Student: The target is a bacterial protein known as "conserved protein", with this sequence: MTPTFSDLAEAQYLLLTTFTKDGRPKPVPIWAALDTDRGDRLLVITEKKSWKVKRIRNTPRVTLATCTLRGRPTSEAVEATAAILDESQTGAVYDAIVKRYGIQGKLFTFVSKLRGGMRNNIGLELKVAESETG

The starting nanobody, numbered sequentially along its chain, is: QVQLVESGGGLVQAGDSLRLSCAASGLTSDDYVMGWFRQAPGREREFVASIVWSDGSTYGTDSVKGRFAISRDNAKNTMYLQMNSLKPEDTAVYYCAAAYWNHDFLPFEYWGQGTQVTVSS

Predicted complex (target, then binder):
Amino acid sequence: MTPTFSDLAEAQYLLLTTFTKDGRPKPVPIWAALDTDRGDRLLVITEKKSWKVKRIRNTPRVTLATCTLRGRPTSEAVEATAAILDESQTGAVYDAIVKRYGIQGKLFTFVSKLRGGMRNNIGLELKVAESETG
Amino acid sequence: QVQLVESGGGLVQAGDSLRLSCAASGLTSDDYVMGWFRQAPGREREFVASIVWSDGSTYGTDSVKGRFAISRDNAKNTMYLQMNSLKPEDTAVYYCAAAYWNHDFLPFEYWGQGTQVTVSS
Repeated sequence: MTPTFSDLAEAQYLLLTTFTKDGRPKPVPIWAALDTDRGDRLLVITEKKSWKVKRIRNTPRVTLATCTLRGRPTSEAVEATAAILDESQTGAVYDAIVKRYGIQGKLFTFVSKLRGGMRNNIGLELKVAESETG
Repeated sequence: QVQLVESGGGLVQAGDSLRLSCAASGLTSDDYVMGWFRQAPGREREFVASIVWSDGSTYGTDSVKGRFAISRDNAKNTMYLQMNSLKPEDTAVYYCAAAYWNHDFLPFEYWGQGTQVTVSS
């Protein structure tokens, strides 16, 4: 089943697959929150020094699927692009996570910021590739 | 094998206190968050309080602030929930849960069987 952008925005968990330089897929489960101000992207908080961020810097092509908490896919994957947001946006990304995930988002944000998340984490934006007409 | 076992539930009167325990085993690092959740009949499970295992910092929902306190005994791998000034609205099954810390999200993957708390007026 091929998810729409709306399906991705409403899913509890997404499977974000990044790729190595030689094309090997590296899937991980994440939280992603619709950017309610723009409406055309999903926002993710993640560690600056993570391998997924390093892979995105080299290869911004990613895929997205819905998944379980442990990362088992529950939809087909769709093509997307990932971009690393400026550090000035990190707080707004946390706010989007809180808006999307409620009290568990607040808990996550509390723990993350206590552990230096404003300094050590970065926002990603995810945009689904537009399909061809016809 | 991660196991979480709650104990300490029961029937009490409004205004009473009760202490819940959650004994944990099988966690392979100390980098996890433990939490208490509760579920009343016909309602969604809701977060109550949590503790970051590595440093003992705590977070609790507003509805129980000042009445419930979460704590731990690191040597026994046991988390506690001290519930004071209990109200009938606190009646629920209380669950212990654990999540290994993940920089991307909070995956409460492990759950206990629950312990019933009933507060009569």

Tutor: All the structures and binding outcomes here come from prediction, not measurement.

Student: Does Phe105Trp/Tyr110Asp render the binder less effective at binding the target?

Tutor: Yes, far less effective, by prediction. In the binder's CDR3, Phe105 rests against the target's Tyr13, Pro29, Ile30 and Trp31; the larger tryptophan reaches Leu69 but gives up Ile30. Binder Tyr110 only grazes target Arg70, and aspartate finds no stable partner. Binder Tyr59 also leaves target Lys106. Either substitution could be responsible.

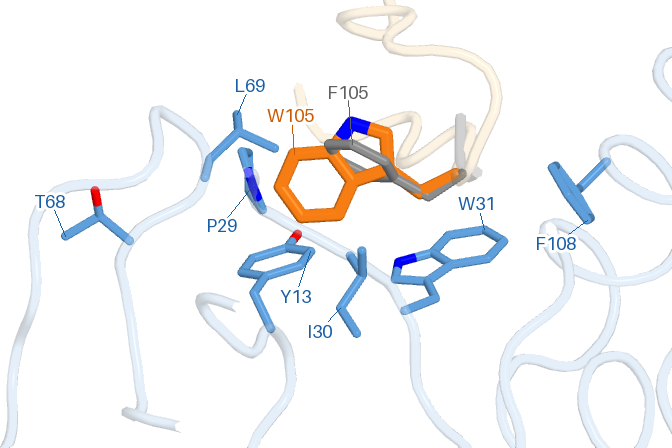
Phe105Trp near target Tyr13, Pro29, Ile30, Trp31 and Leu69, with the old side chain gray, the new one orange and the target's residues blue. Each close-up shows one of several predicted models, with close polar atoms joined by dashes; some don't hold up in repeat predictions, and the text doesn't count them.

Student: Would the Trp101Phe variant hurt the binder's grip on the target?

Tutor: No, it is predicted to improve it, and becomes the running best. Both rings at this CDR3 position lie against the target's helical Phe108, Val111, Ser112 and Arg115. The smaller ring may fit more comfortably, but the unchanged contacts don't explain the gain.

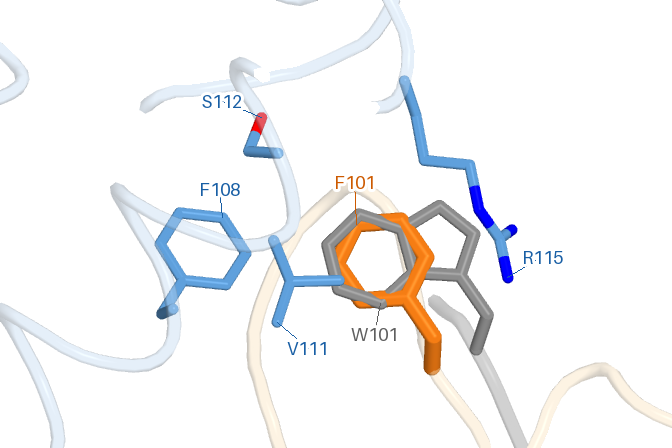
Trp101Phe beside target Phe108, Val111, Ser112 and Arg115.

Student: Verdict on Tyr100Arg/Phe101Tyr?

Tutor: Beneficial in the prediction, so both carry forward. Binder position 100 has no lasting target contact with either side chain. Tyr101 keeps the ring's packing and adds a hydrogen bond to target Ser112, while binder His103 gains one to target Asn121. The new hydroxyl plausibly helps, though an indirect effect of the arginine is possible.

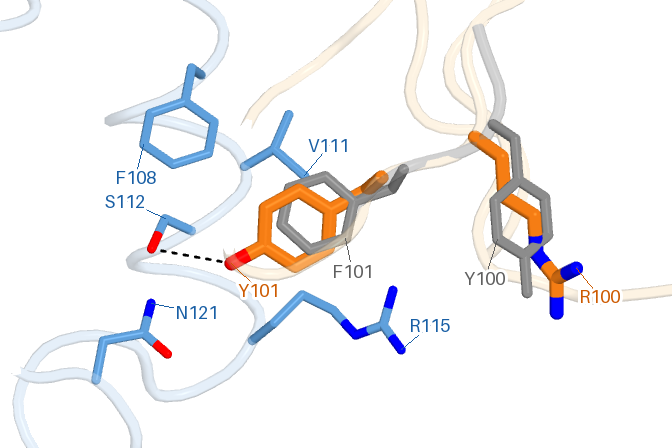
Tyr100Arg/Phe101Tyr with target Phe108, Val111, Ser112, Arg115 and Asn121.

Student: Pick the right word for the Ser57Asp/Thr58Asn variant's binding: stronger or weaker?

Tutor: Weaker, by a large predicted margin. In CDR2, Ser57 touches target Phe110, whereas aspartate meets Leu114. Binder position 58 just brushes Phe110 either way. Binder Ser54 gains a hydrogen bond to target Arg115, but binder Tyr59 loses target Lys106 and Leu107. A charge beside this greasy helix face may be costly.

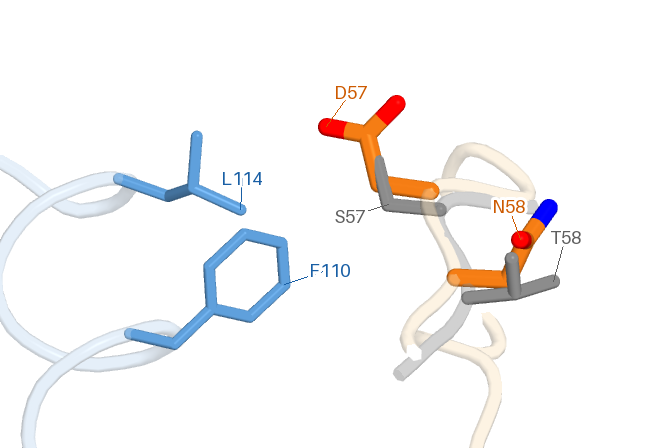
Ser57Asp/Thr58Asn near target Phe110 and Leu114.

Student: Determine whether predicted binding rises after Ser57Leu/Asp104Phe.

Tutor: No, it falls sharply. The binder's Asp104, in CDR3, hydrogen-bonds to target Thr46 and forms a salt bridge with Lys52. Phenylalanine lies against the target's Val28, Pro29, Ile30 and Thr46 but can make neither link, which is a likely cost. Binder Leu57 trades target Phe110 for Leu114, and binder Tyr59 and Phe105 shed contacts too.

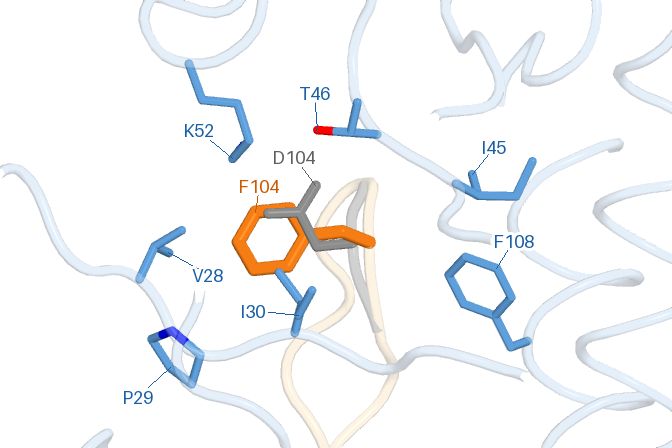
Asp104Phe among target Val28, Pro29, Ile30, Thr46 and Lys52.

Student: Does Asp104Glu/Phe105Trp make the binder less effective?

Tutor: Yes, the model has it less effective. Glutamate retains the links to target Thr46 and Lys52 but loses Ile30. Tryptophan keeps phenylalanine's partners and adds target Leu69, while binder Tyr101 and the His103 backbone hydrogen-bond to target Asn121. Two larger neighbors may crowd the loop, but the contacts give no clear cause.

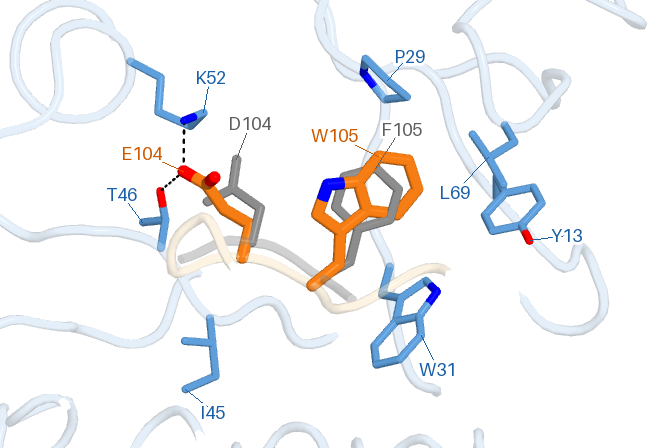
Asp104Glu/Phe105Trp with target Tyr13, Pro29, Trp31, Thr46, Lys52 and Leu69.

Student: Would Tyr101Asp/Leu106Val hurt the binder's grip?

Tutor: Yes, it is expected to weaken binding greatly. Aspartate forms a salt bridge with target Arg115 but forfeits the ring's packing and the hydrogen bond to Ser112. The binder's Leu106, also in CDR3, touches target Leu107 and Phe108; the shorter valine reaches only Phe108. Other contacts shuffle, and the new charge pair apparently cannot repay the lost hydrophobic cover.

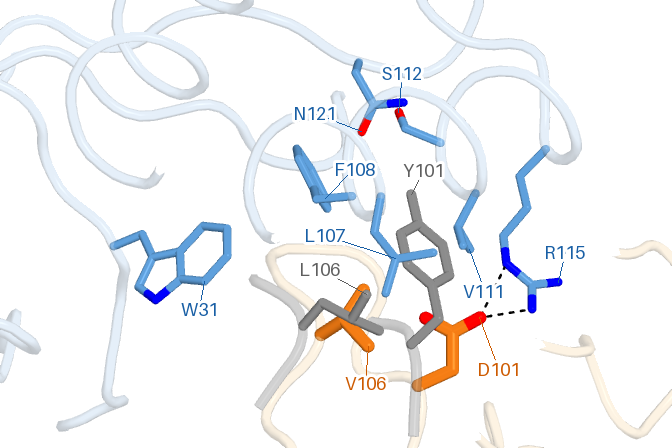
Tyr101Asp/Leu106Val beside target Leu107, Phe108, Val111, Ser112 and Arg115.

Student: Verdict on Asp30Ser/Phe105Pro?

Tutor: Strongly detrimental in the prediction, which no longer places the binder reliably. Asp30, in CDR1, has only a glancing contact with target Arg115 in the running best. Proline removes the ring from the target's Trp31 patch and restricts the CDR3 backbone, making it the likelier cause, though that is an inference.

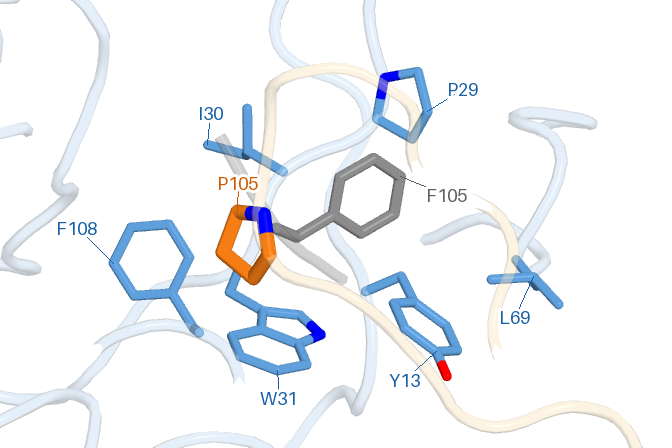
Phe105Pro at the site of target Tyr13, Pro29, Ile30 and Trp31.

Student: Is the Tyr101Phe/Phe105Ala variant's binding stronger or weaker?

Tutor: Neither; it is computed to be about equal, and the running best stays. Phe101 keeps its packing without the hydrogen bond to target Ser112, and Ala105 touches only target Trp31. Meanwhile binder Asp104 gains a backbone-to-backbone hydrogen bond with Trp31, and binder Pro107 reaches target Tyr13. These may compensate, so a ring at 105 seems not to be essential.

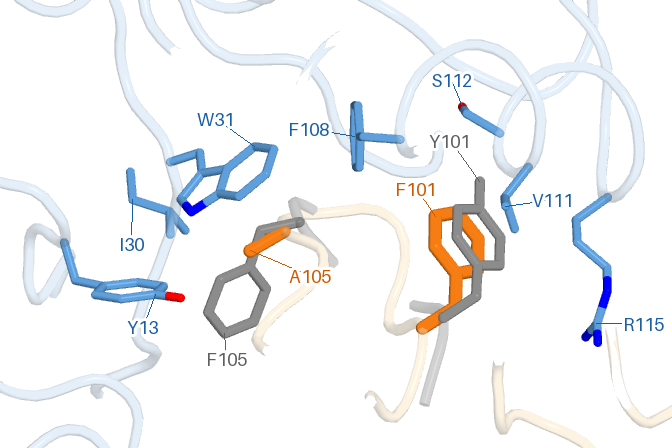
Tyr101Phe/Phe105Ala with target Tyr13, Trp31, Phe108, Val111, Ser112 and Arg115.

Student: Determine whether predicted binding rises after Asn102Thr/Phe105Tyr.

Tutor: Yes, it rises, and both substitutions join the running best. Tyrosine keeps the target's Tyr13, Pro29, Ile30 and Trp31 and hydrogen-bonds to the backbone of Leu69. Binder Asp104 gains the backbone bond with Trp31 here too. In CDR3, Asn102 skims target Phe108, while threonine has no regular contact. Tyrosine's added polar anchor is a plausible reason, but threonine could help shape the loop.

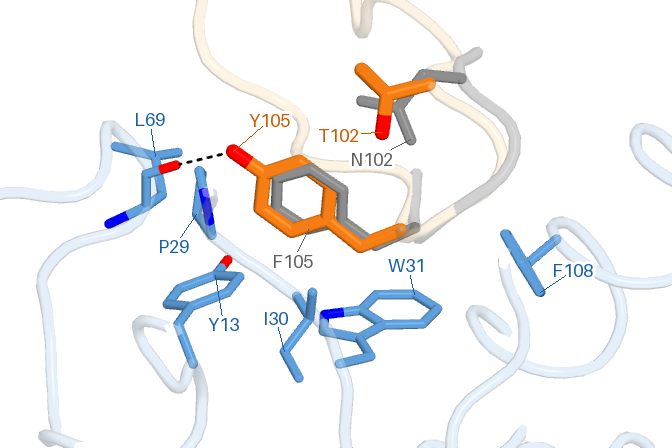
Asn102Thr/Phe105Tyr near target Tyr13, Pro29, Ile30, Trp31, Leu69 and Phe108.

Student: Does Leu106Gly/Tyr110Trp leave the binder less effective?

Tutor: Yes, much less effective in the model, with no trustworthy bound arrangement. Glycine removes the side chain that covers target Leu107 and Phe108 and may loosen CDR3. Binder Tyr110 is only at the fringe, by target Arg70, but the bulkier tryptophan could also contribute.

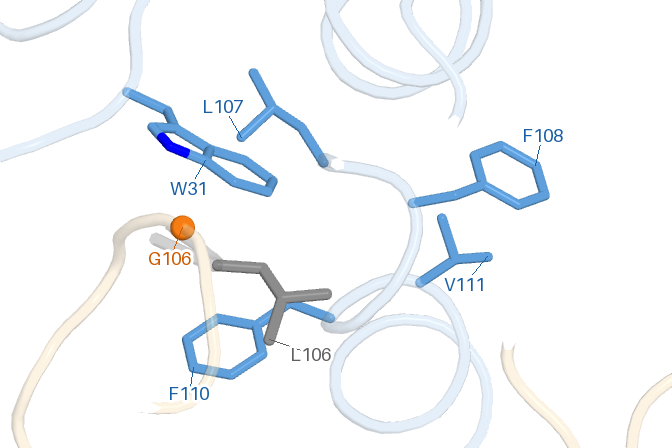
Leu106Gly at the site of target Trp31, Leu107 and Phe108.

Student: Would Asp30Ile hurt the binder's grip?

Tutor: No, predicted binding holds steady, and the substitution is not kept. Aspartate hardly meets target Arg115, and isoleucine hydrogen-bonds to it through the backbone, which suggests that this side chain matters little.

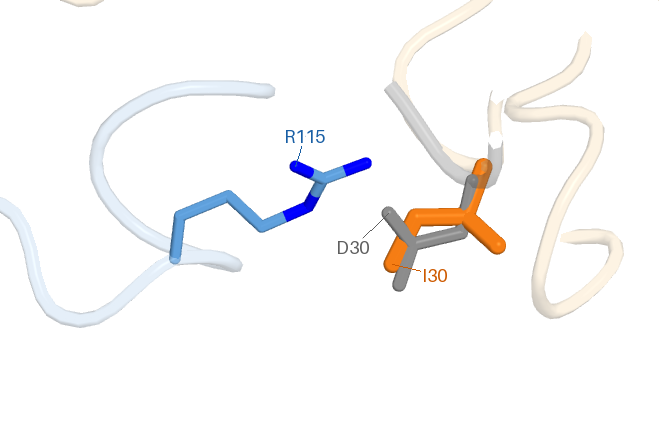
Asp30Ile beside target Arg115.

Student: Verdict on Asp104Ile/Tyr105Met?

Tutor: Detrimental, as modelled. Isoleucine touches target Ile30 and Thr46 but loses the Lys52 salt bridge and the hydrogen bonds to Thr46 and Trp31. Methionine covers tyrosine's patch without bonding to the backbone of target Leu69. Binder Phe108 gains target Gln104, while binder Val33, Ser50 and Ser57 lose helix contacts. Packing alone seems a poor replacement for those polar links.

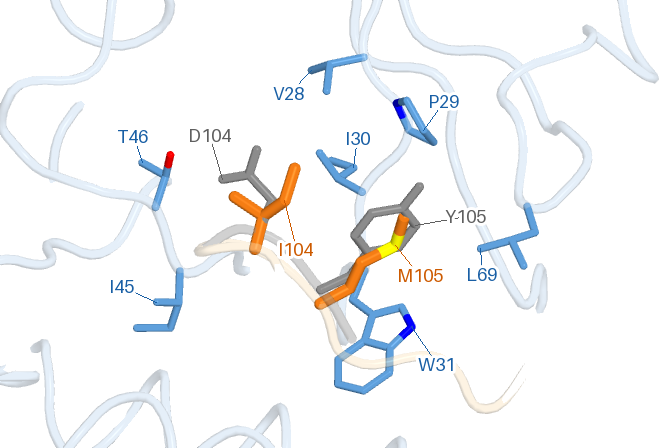
Asp104Ile/Tyr105Met among target Pro29, Ile30, Trp31, Thr46 and Leu69.

Student: Pick the word for binding with Ser50Arg/Tyr105Phe: stronger or weaker?

Tutor: Much weaker, the prediction says. The small Ser50 in CDR2 sits against target Leu107, whereas arginine makes only faint contact with Leu107 and Phe110. Phe105 loses target Ile30 and the bond to Leu69, and binder Asp31, Ser57 and Tyr59 lose contacts too. Since phenylalanine serves in earlier running bests, a long, charged residue against the hydrophobic helix is the stronger suspect.

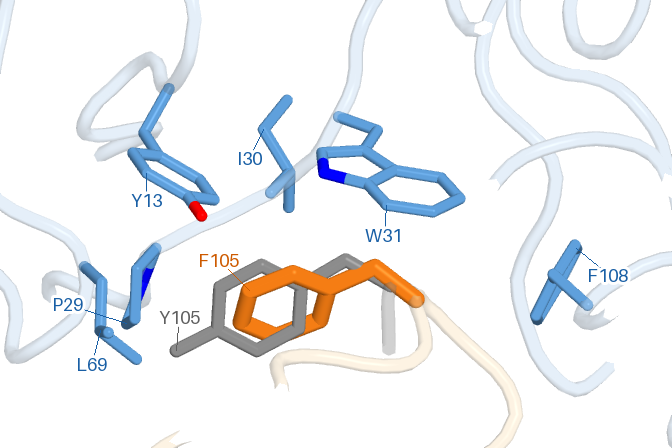
Tyr105Phe with target Tyr13, Pro29, Ile30, Trp31 and Leu69.

Student: Determine whether predicted binding rises after Ser57Trp/Glu109Gln.

Tutor: No, it falls. Tryptophan touches target Phe110 and Leu114, as serine already does in the running best. At CDR3 position 109, glutamine stays against target Leu69 and Arg70, but a backbone hydrogen bond replaces the salt bridge to Arg70. Binder Asp55 also takes over from Asp31 in pairing with target Arg115. The lost charge, the added bulk or both may be the cause.

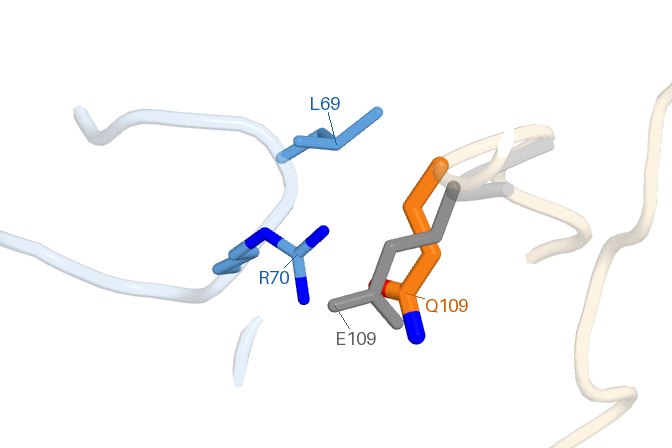
Glu109Gln beside target Leu69 and Arg70.

Student: Does Asp31Glu render the binder less effective?

Tutor: No, it is predicted to be about equally effective, and is not kept. Asp31 in CDR1 forms a salt bridge with target Arg115, whereas the longer glutamate makes no persistent contact. Binder Tyr59 also loses target Ile103. That salt bridge appears dispensable.

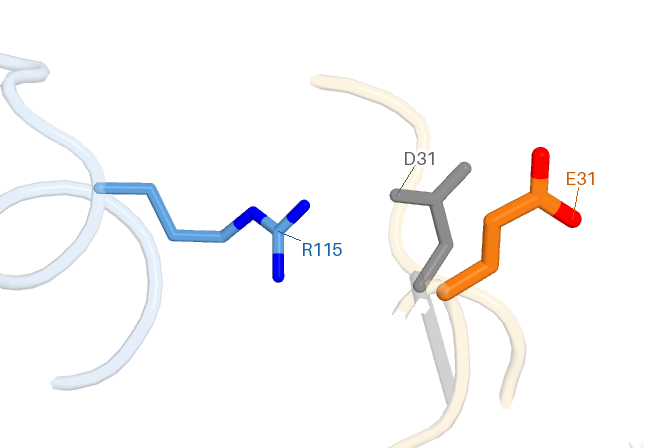
Asp31Glu near target Arg115.

Student: Which design is best overall?

Tutor: The one carrying Tyr100Arg/Trp101Tyr/Asn102Thr/Phe105Tyr relative to the start. It is predicted to bind far better, with a confidently modelled interface.

Its sequence is: QVQLVESGGGLVQAGDSLRLSCAASGLTSDDYVMGWFRQAPGREREFVASIVWSDGSTYGTDSVKGRFAISRDNAKNTMYLQMNSLKPEDTAVYYCAAARYTHDYLPFEYWGQGTQVTVSS

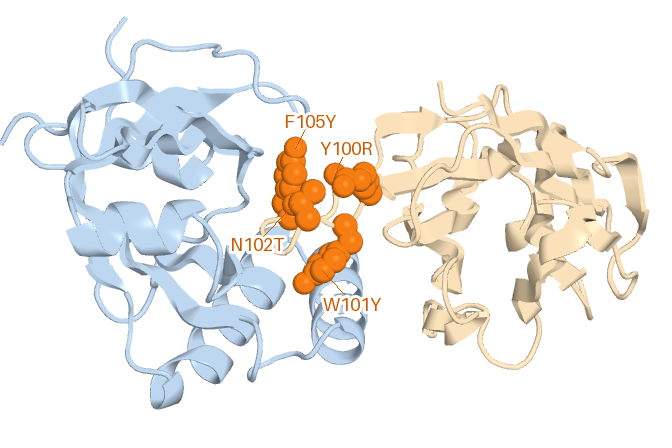
The final complex, with the target pale blue, the binder pale orange and the side chains that differ from the start shown as orange spheres.

Student: What does this target want from a binder?

Tutor: The predictions favor hydrophobic cover for the target's helix from Ile103 to Arg115, supplied by binder Phe47, Tyr59, Tyr101, Leu106 and Phe108. At binder position 101, a single aromatic ring is preferred to tryptophan.

They also favor polar anchors in CDR3: Asp104 for the target's Thr46, Lys52 and Trp31 backbone, Glu109 for its Arg70, and Tyr105 to cover its Trp31 patch and bond to the Leu69 backbone, although alanine there is tolerated in one pairing. Binder positions 30 and 31 look forgiving.

They disfavor replacing the small serines at binder positions 50 and 57 with larger or charged residues, trading the ring at 101 for an acid, replacing Asp104 or shortening Leu106, putting tryptophan or proline at 105, and removing the charge at 109. Those warnings all come from paired substitutions, so each one's individual cost remains uncertain.